The surface this binder covers is mostly helical. One helix offers a row of acidic side chains beside a greasy strip of phenylalanine and leucine. A nearby loop adds polar and basic groups, and a second helix brings a lysine, a tyrosine and small alanines. The target is a DUF6429 domain-containing protein from an unclassified Elusimicrobiota bacterium, and the sequence shown may be only one domain of it. The binder is a nanobody, a single antibody domain that makes contact mainly through three loops, CDR1, CDR2 and CDR3.

Every structure and every change in binding described here is a model's computation; none has been measured in a laboratory.

Target sequence: MTENDISEDLFEQELSLLLLYLASWTEGKGLAPRAWRNHRFEILRALTAKGYLFDSKGAKSVHLTAEGVAAAKELEKKYRRAADPARL

Starting binder sequence: QVQLVEYGGGSVQAGGYLRLSCVASGSLFNLFFAGWYRQAPGKERELVASIFRRGSTNYADSVKGRFTISRDNAKNTVYLQMNSLKPEDTAVYYCAAVWNINRPALYWGQGTQVTVSS

Here is the predicted structure of the unmutated complex.
Amino acid sequence: MTENDISEDLFEQELSLLLLYLASWTEGKGLAPRAWRNHRFEILRALTAKGYLFDSKGAKSVHLTAEGVAAAKELEKKYRRAADPARL
Amino acid sequence: QVQLVEYGGGSVQAGGYLRLSCVASGSLFNLFFAGWYRQAPGKERELVASIFRRGSTNYADSVKGRFTISRDNAKNTVYLQMNSLKPEDTAVYYCAAVWNINRPALYWGQGTQVTVSS
Repeated sequence: MTENDISEDLFEQELSLLLLYLASWTEGKGLAPRAWRNHRFEILRALTAKGYLFDSKGAKSVHLTAEGVAAAKELEKKYRRAADPARL
Repeated sequence: QVQLVEYGGGSVQAGGYLRLSCVASGSLFNLFFAGWYRQAPGKERELVASIFRRGSTNYADSVKGRFTISRDNAKNTVYLQMNSLKPEDTAVYYCAAVWNINRPALYWGQGTQVTVSS
């Protein structure tokens, strides 16, 4: 259980970063992608500490950093083996 | 291969309720993640509700207190109970799931339309 707890913590962070990216939008050319804060605070804090997110003060959304986007794109390759109709 | 099929969409008047079902072709025993997303025309896709195997849940602020995600392993089904529906809940709803954290693959359903009229 403890080893699975650690693996599941990392899995939750990893998947949450990918999902934030897949549901992200940009509000203008050259602006960092934004995503809603529809994830646990502890997960958002961990991703921010890793340098993948910037947490906008008082906003309901976060920004993905360039490093966060790059990491999410690698995760997309990792998860791509399944069909993904949501990427219409 | 795992397949997910959404059921339970339809039209309902504001204040009504619907229960969406996401039926998996395989066992939910090792389901590590299930989530419901929605997308309205012209809007970004948004996470509505999710549940991880260890029981942590997430809800969009706009649905807290009205929607509940749950799962029934005997029926290989993930549910979204949608109460007190509003016109702004109108969207196509998709389920998503992950079974294997060592070689993860993100599976998506085809989507089911929910329409809430005032």

Residues are numbered sequentially along each chain, not by an antibody scheme. In the starting model, the binder's Phe33 (CDR1) sits against target Leu15 and Leu19, and its Phe32 against Glu8 and Phe11. In CDR2, binder Arg53 and Arg54 form salt bridges with the acidic row, while Asn58 reaches the loop at His39 and Arg40. In CDR3, Val98 and Ile101 meet Phe11, and Pro104 and Leu106 meet Tyr79. Each candidate below is compared with the parent sequence, meaning the best design so far.

## Candidate 1: p.Phe32Tyr with p.Ile101Arg

In comparison to the parent sequence, the binder carrying p.Phe32Tyr in CDR1 and p.Ile101Arg in CDR3 shows a predicted gain in affinity for the target. Tyr32 keeps its predecessor's contacts with target Glu8 and Phe11. Ile101 rests only on Phe11; Arg101 still does, and adds a salt bridge with Glu8. Framework Tyr37 loses its contact with Leu19. The new charge pair plausibly helps, though the two replacements are not separated. Both are carried forward.

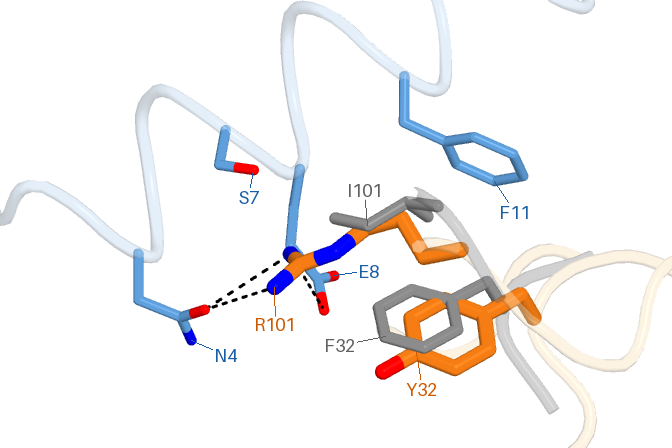
Close-up of p.Ile101Arg and p.Phe32Tyr near target Asn4, Ser7, Glu8 and Phe11, with old side chains gray, new ones orange and target residues blue. Dashes in these pictures mark polar contacts in a single prediction; the text goes by what most predictions agree on, which may be fewer bonds.

## Candidate 2: p.Ser56Val with p.Asn58Leu

Predicted binding change for p.Ser56Val and p.Asn58Leu, both in CDR2: decrease. In the parent sequence, Ser56 lies against target Arg40, and Asn58 touches His39 and Arg40 while its side chain hydrogen-bonds to the backbone of Arg40. Val56 has only a marginal contact with Arg40. Leu58 keeps the packing but cannot form the hydrogen bond, a likely cost at this polar loop. The parent sequence stays as it was.

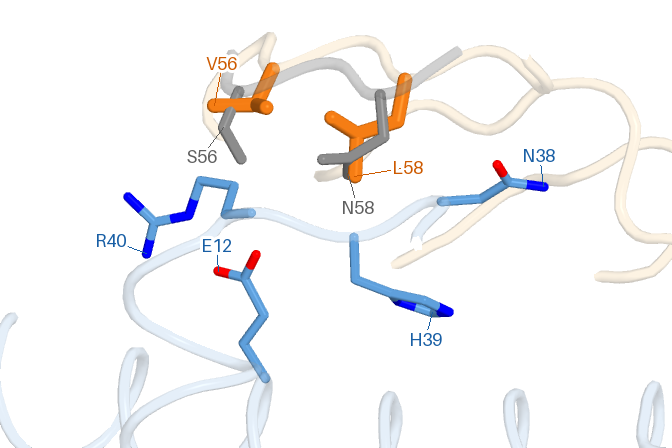
Close-up of p.Asn58Leu and p.Ser56Val near target Glu12, Asn38, His39 and Arg40.

## Candidate 3: p.Pro104Tyr

What is modelled here is p.Pro104Tyr, in CDR3, and it appears to leave binding to the target about the same. Pro104 packs against target Lys78 and Tyr79, and Tyr104 does likewise. Elsewhere, binder Trp108 gains a contact with Leu88. The larger aromatic ring seems to be tolerated here without adding a clear predicted benefit. The replacement is not carried forward.

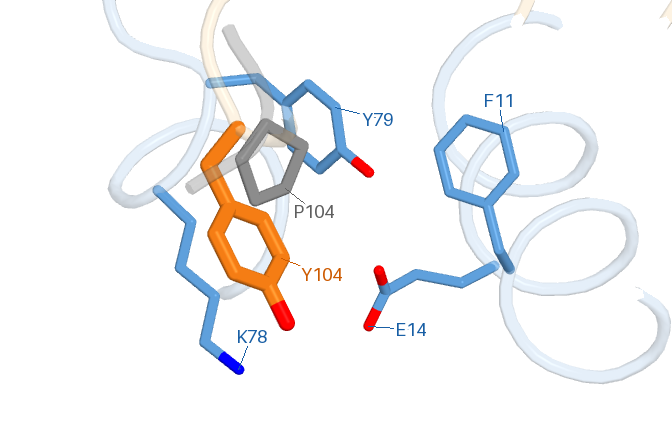
Close-up of p.Pro104Tyr near target Phe11, Glu14, Lys78 and Tyr79.

## Candidate 4: p.Phe33Arg

p.Phe33Arg, in CDR1, leaves the binder a much weaker one, by prediction. In the parent sequence, Phe33 packs against target Leu15 and Leu19, in the greasy strip. For Arg33 the model offers no placement reliable enough to read new contacts from. The likely problem is a charged side chain replacing an aromatic one beside two leucines, which give it no partner for its charge. The parent sequence keeps Phe33.

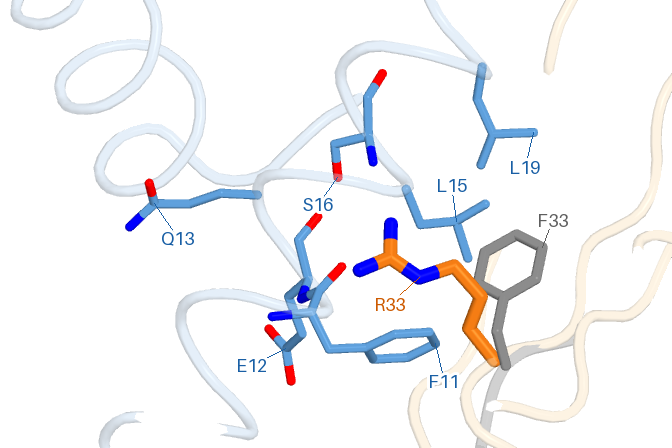
Close-up of p.Phe33Arg, laid onto the earlier design's pose, near target Phe11, Glu12, Gln13, Leu15, Ser16 and Leu19.

## Candidate 5: p.Ala34Gly

Binding to the target after p.Ala34Gly, in CDR1: improved, tentatively, according to the model. Neither Ala34 nor Gly34 makes a steady contact with the target, and no other contact change accompanies the replacement. Glycine is smaller and generally more flexible than alanine, so an indirect effect on the loop is conceivable, but the contacts do not explain the result. Gly34 joins the parent sequence.

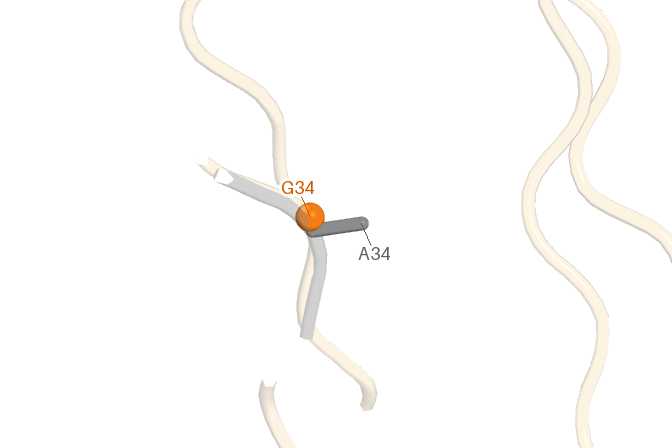
Close-up of p.Ala34Gly, with no target residue close enough to be drawn.

## Candidate 6: p.Phe33Val with p.Asn58Tyr

In comparison to the parent sequence, the binder carrying p.Phe33Val in CDR1 and p.Asn58Tyr in CDR2 shows a large predicted loss of affinity for the target. Before the change, Phe33 packs on target Leu15 and Leu19, while Asn58 touches His39 and hydrogen-bonds to the backbone of Arg40. The new arrangement is too uncertain to describe. Valine is greasy but smaller than phenylalanine, so it may fill less of the leucine surface; how much each replacement contributes is unknown. Neither is kept.

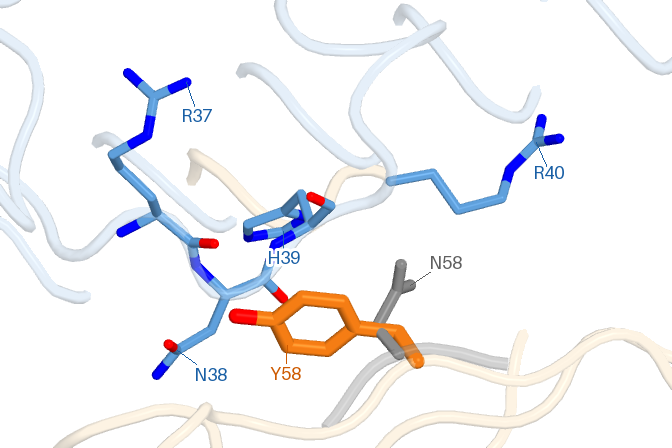
Close-up of p.Asn58Tyr, laid onto the earlier design's pose, near target Arg37, Asn38, His39 and Arg40.

## Candidate 7: p.Arg101Glu with p.Tyr107Arg

Predicted binding change for p.Arg101Glu and p.Tyr107Arg, both in CDR3: a large decrease. Arg101 pairs with target Glu8 and packs on Phe11; Glu101 has no steady contact. Tyr107 lies against Arg81 and Ala82, whereas Arg107 keeps only Ala82. Binder Arg45 also loses Ala86, and Arg54 loses its hydrogen bond to the backbone of Asp5. Replacing a positive charge with a negative one opposite Glu8 is a plausible cause, but the pair is tested together. The parent sequence is unchanged.

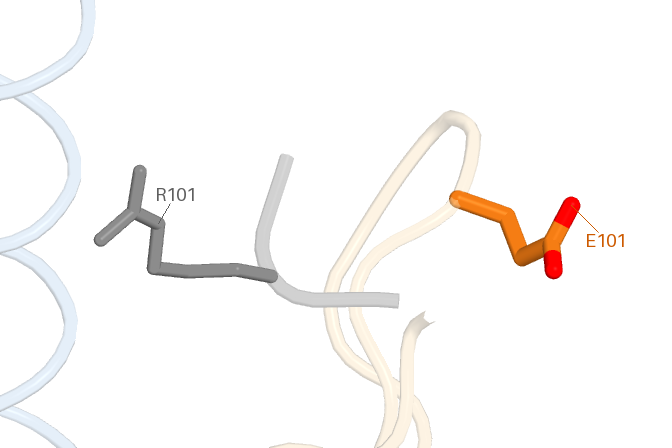
Close-up of p.Arg101Glu, with the old binder laid onto the new pose and no target residue close enough to be drawn.

## Candidate 8: p.Ser56Arg with p.Thr57Ile and p.Asn100Ser

What is modelled here is p.Ser56Arg and p.Thr57Ile in CDR2 with p.Asn100Ser in CDR3, and the trio appears to impair binding to the target severely. Ser56 packs on target Arg40; Arg56 instead forms salt bridges with Asp9 and Glu12, though it sits near the like charge of Arg40. Residue 57 grazes Arg40 before and after, and residue 100 has no steady contact either way. Asn58 gains packing on Arg40, but Arg54 loses its salt bridge with Glu12, Phe52 loses Phe11, and Leu106 loses a backbone hydrogen bond with Tyr79. The new charge pairs may come at the expense of older contacts. None of the three is kept.

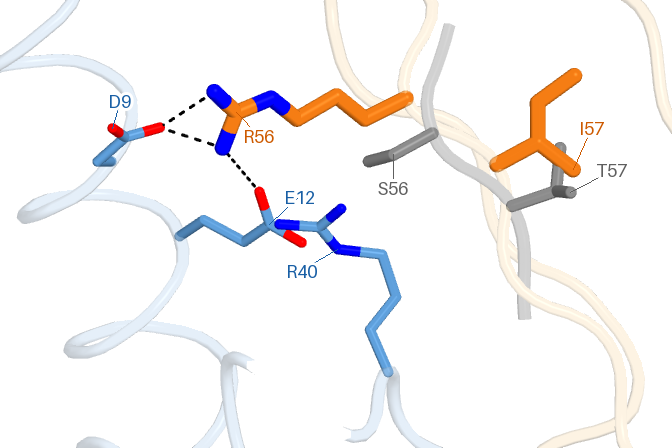
Close-up of p.Ser56Arg and p.Thr57Ile near target Asp9, Glu12 and Arg40.

## Candidate 9: p.Tyr32Gln with p.Arg54Trp and p.Thr57Gly

p.Tyr32Gln in CDR1, with p.Arg54Trp and p.Thr57Gly in CDR2, leaves the binder about equally good, by prediction. Tyr32 touches target Glu8 and Phe11; Gln32 keeps only Phe11. Arg54 forms salt bridges with Asp9 and Glu12, packs on Glu8 and bonds to the backbone of Asp5. Trp54 packs on Glu8 and Phe11 and hydrogen-bonds to Glu12. Gly57 loses the faint touch on Arg40. The whole pose shifts, with Ala105 gaining Ala82 and Ala83 while Arg45 loses Asp84 and Ala86, and Ser56 loses Arg40. Gains in aromatic packing may offset lost charge pairs. The parent sequence stays.

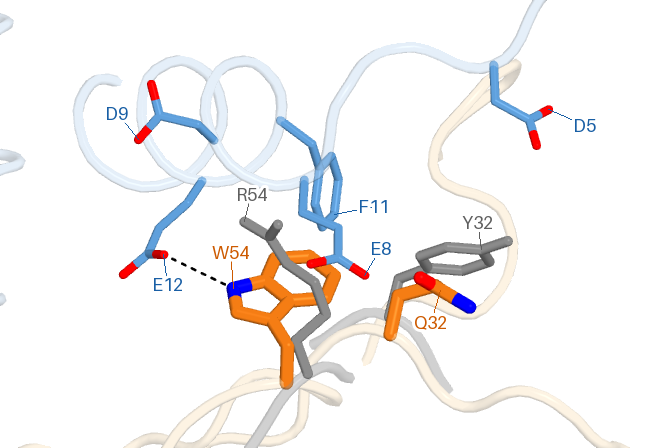
Close-up of p.Arg54Trp and p.Tyr32Gln near target Asp5, Glu8, Asp9, Phe11 and Glu12.

## Candidate 10: p.Pro104Asn with p.Leu106Tyr

Binding to the target after p.Pro104Asn and p.Leu106Tyr, both in CDR3: greatly reduced, tentatively, in the model's estimate. Pro104 packs on target Lys78 and Tyr79. Leu106 packs on Leu19 and Tyr79, and its backbone hydrogen-bonds with that of Tyr79. The model cannot place either new side chain dependably. A bulkier, more polar residue at 106 may fit poorly against Leu19, but the two effects cannot be told apart. Neither replacement is adopted.

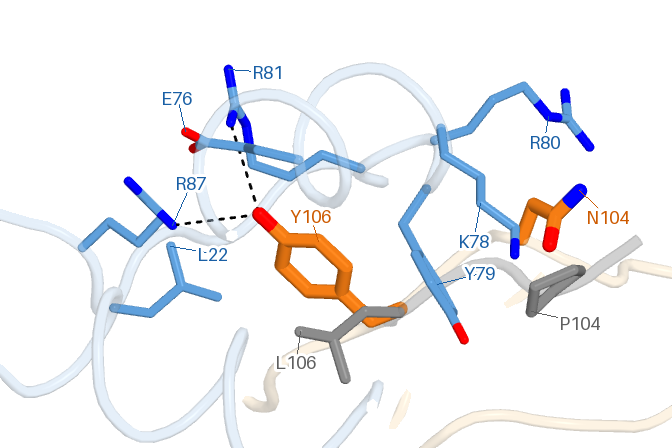
Close-up of p.Leu106Tyr and p.Pro104Asn near target Leu22, Glu76, Lys78, Tyr79, Arg80, Arg81 and Arg87.

## Candidate 11: p.Leu106Asn

In comparison to the parent sequence, the binder carrying p.Leu106Asn, in CDR3, shows a large predicted loss of affinity for the target. This replacement stands alone, so the prediction concerns position 106 itself. Leu106 packs on target Leu19 and Tyr79 and shares a backbone hydrogen bond with Tyr79; where Asn106 would settle remains unclear. A polar side chain is probably a poor substitute for leucine against this greasy surface. Leu106 remains.

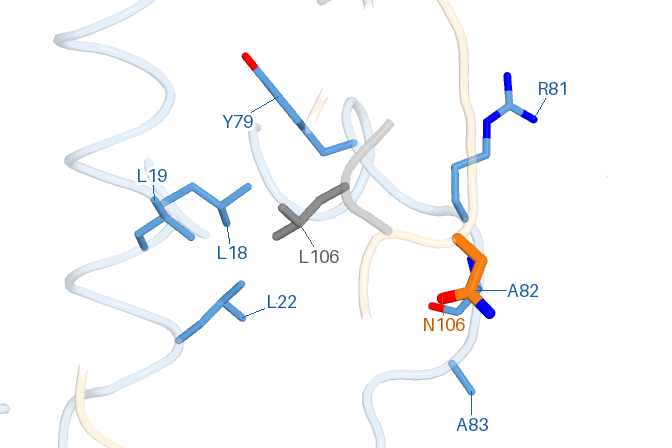
Close-up of p.Leu106Asn, laid onto the earlier design's pose, near target Leu18, Leu19, Leu22, Tyr79, Arg81, Ala82 and Ala83.

## Candidate 12: p.Phe33Gln with p.Asn58Gln and p.Ala105Met

Predicted binding change for p.Phe33Gln in CDR1, p.Asn58Gln in CDR2 and p.Ala105Met in CDR3: a large decrease. The parent sequence has Phe33 on target Leu15 and Leu19, Asn58 on His39 with a hydrogen bond to the backbone of Arg40, and Ala105 on Arg81. No trustworthy position emerges for the three new side chains. Polar glutamine is likely a poor match for the leucines that Phe33 covers, but the shares of the other two remain unknown. All three are dropped.

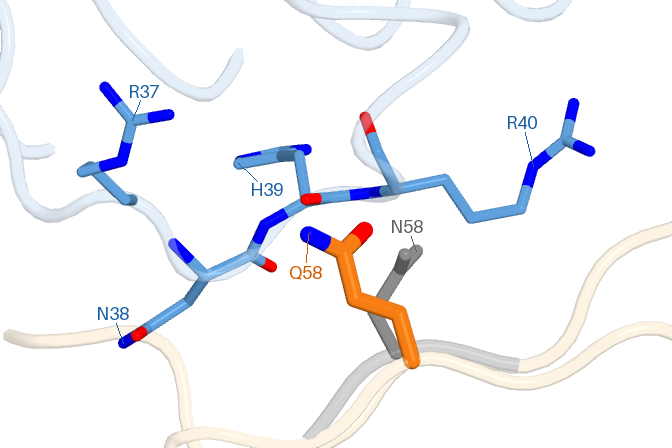
Close-up of p.Asn58Gln, laid onto the earlier design's pose, near target Arg37, Asn38, His39 and Arg40.

## Candidate 13: p.Leu28Asp with p.Ser56Arg and p.Asn102Glu

What is modelled here is p.Leu28Asp in CDR1, p.Ser56Arg in CDR2 and p.Asn102Glu in CDR3, and together they appear to enhance binding to the target. Ser56 only packs on target Arg40. Arg56 keeps that contact, despite the like charge, and adds salt bridges with Asp9 and Glu12. Positions 28 and 102 have no steady contact before or after. Tyr32 loses Glu8, and Arg45 loses Ala86. The added charge pairs are the likeliest visible reason, yet p.Ser56Arg also appears in Candidate 8, with the opposite outcome, so its company matters. All three enter the parent sequence.

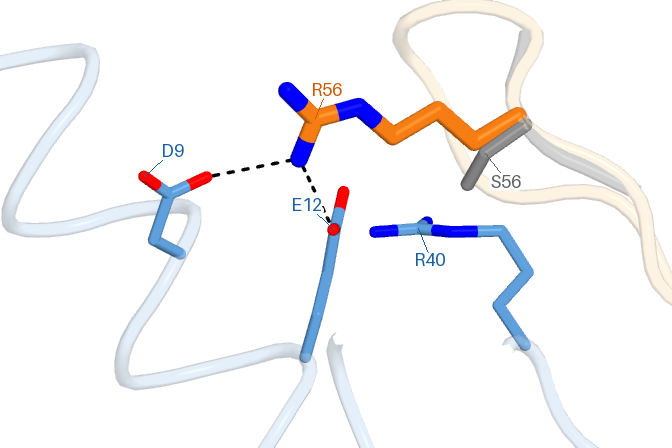
Close-up of p.Ser56Arg near target Asp9, Glu12 and Arg40.

## Candidate 14: p.Asn58Tyr with p.Pro104Ser

p.Asn58Tyr in CDR2 and p.Pro104Ser in CDR3 leave the binder a much weaker one, by prediction. Asn58 packs on target His39 and hydrogen-bonds to the backbone of Arg40; Tyr58 packs on Asn38 and His39 and hydrogen-bonds to Asn38 instead. Pro104 covers Lys78 and Tyr79, while Ser104 keeps only Lys78. Arg54 loses its salt bridge with Glu12, and Arg101 loses its links to Asn4 and Glu8. The lost charge pairs probably weigh heavily, though neither replacement can be singled out. The parent sequence stands.

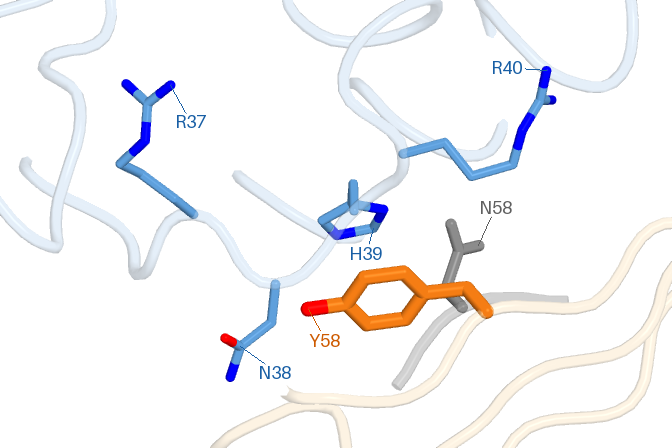
Close-up of p.Asn58Tyr near target Arg37, Asn38, His39 and Arg40.

## Candidate 15: p.Thr57Ile with p.Asn100Ser and p.Arg103Tyr

Binding to the target after p.Thr57Ile in CDR2 with p.Asn100Ser and p.Arg103Tyr in CDR3: reduced, tentatively, as the model sees it. Residue 57 grazes target Arg40 in both versions, and residue 100 has no steady contact in either. Arg103 has none, and Tyr103 only brushes Ala82. Tyr32 gains packing on Glu8, but Arg101 loses its salt bridge there. That lost charge pair may account for the drop. The three replacements are set aside.

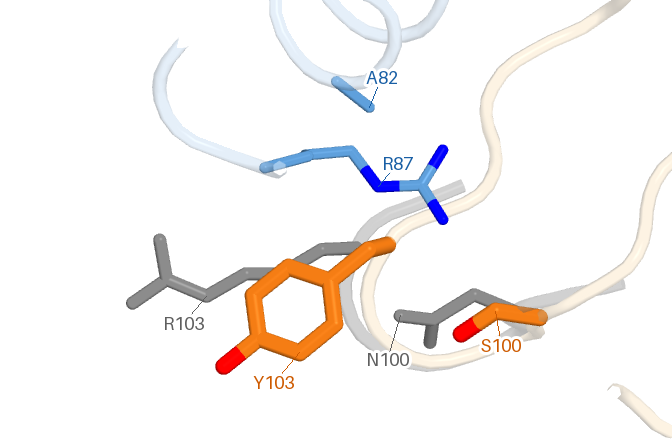
Close-up of p.Arg103Tyr and p.Asn100Ser near target Ala82 and Arg87.

## Candidate 16: p.Arg54Lys with p.Thr57Ile

In comparison to the parent sequence, the binder carrying p.Arg54Lys and p.Thr57Ile, both in CDR2, shows a predicted loss of affinity for the target. Arg54 forms salt bridges with target Asp5, Asp9 and Glu12, packs on Glu8 and hydrogen-bonds to the backbone of Asp5. Lys54 keeps Asp5 and Glu8 only. Ile57, like Thr57, merely grazes Arg40. Phe52 gains Leu15, while Arg101 loses its hydrogen bond to Asn4. Lysine keeps the positive charge but reaches fewer acidic partners here, a plausible reason for the decline. Arg54 and Thr57 stay.

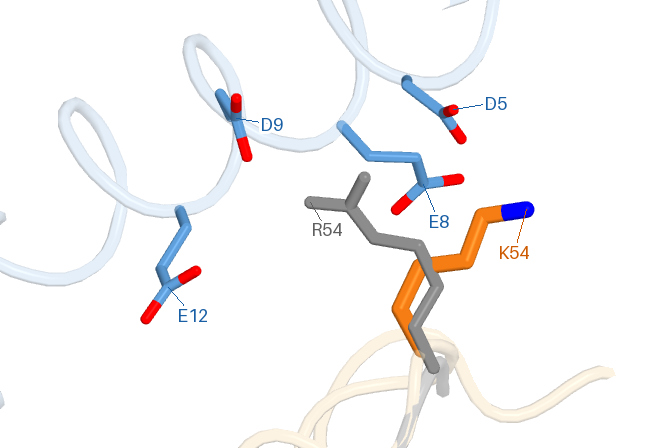
Close-up of p.Arg54Lys near target Asp5, Glu8, Asp9 and Glu12.

## The final design

The best design is the parent sequence left by Candidate 13. It carries p.Leu28Asp, p.Phe32Tyr, p.Ala34Gly, p.Ser56Arg, p.Ile101Arg and p.Asn102Glu. It is predicted to bind far better than the starting design, with moderate confidence in its modelled interface.

Final binder sequence: QVQLVEYGGGSVQAGGYLRLSCVASGSDFNLYFGGWYRQAPGKERELVASIFRRGRTNYADSVKGRFTISRDNAKNTVYLQMNSLKPEDTAVYYCAAVWNRERPALYWGQGTQVTVSS

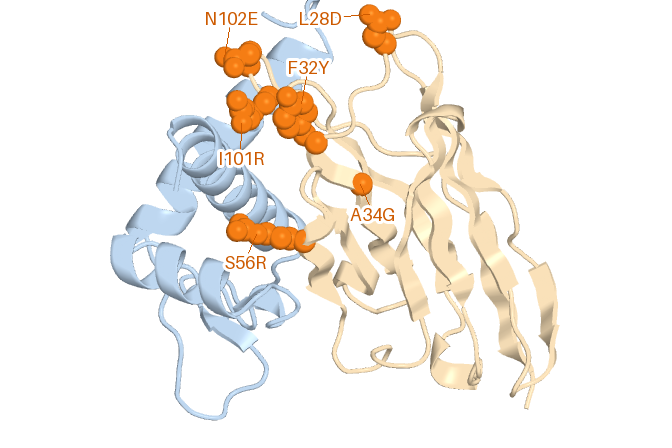
The whole final complex, with the target pale blue, the binder pale orange and the side chains that differ from the start shown as orange spheres.

## What this target wants from a binder

The predictions favor a greasy centre flanked by positive charge. At 33, they favor a large aromatic side chain against target Leu15 and Leu19: arginine alone is predicted to be very costly, and valine and glutamine fare badly in combinations. At 106, they favor leucine against Leu19 and Tyr79; asparagine alone is strongly disfavored, and tyrosine does poorly alongside another replacement.

Around Asp5, Glu8, Asp9 and Glu12, arginine suits positions 54, 56 and 101. Lysine at 54 looks weaker and tryptophan roughly neutral, both in combinations. Arg56 is favored in one set and not in another, so it is best judged by whether neighbouring contacts survive. Glutamate at 101, facing Glu8, is best avoided, though it is tested only with a second change.

At 58, asparagine is the safest choice, with a side chain small enough to pack on His39 and polar enough to bond to the Arg40 backbone. Leucine, tyrosine and glutamine all appear in losing combinations, never alone. Position 104 accepts proline or tyrosine; serine and asparagine appear only in poorer pairs. Isoleucine at 57 accompanies three losses without being isolated, so it earns caution rather than a rule. Finally, Gly34 is favored without touching the target, a reminder that contacts do not explain everything.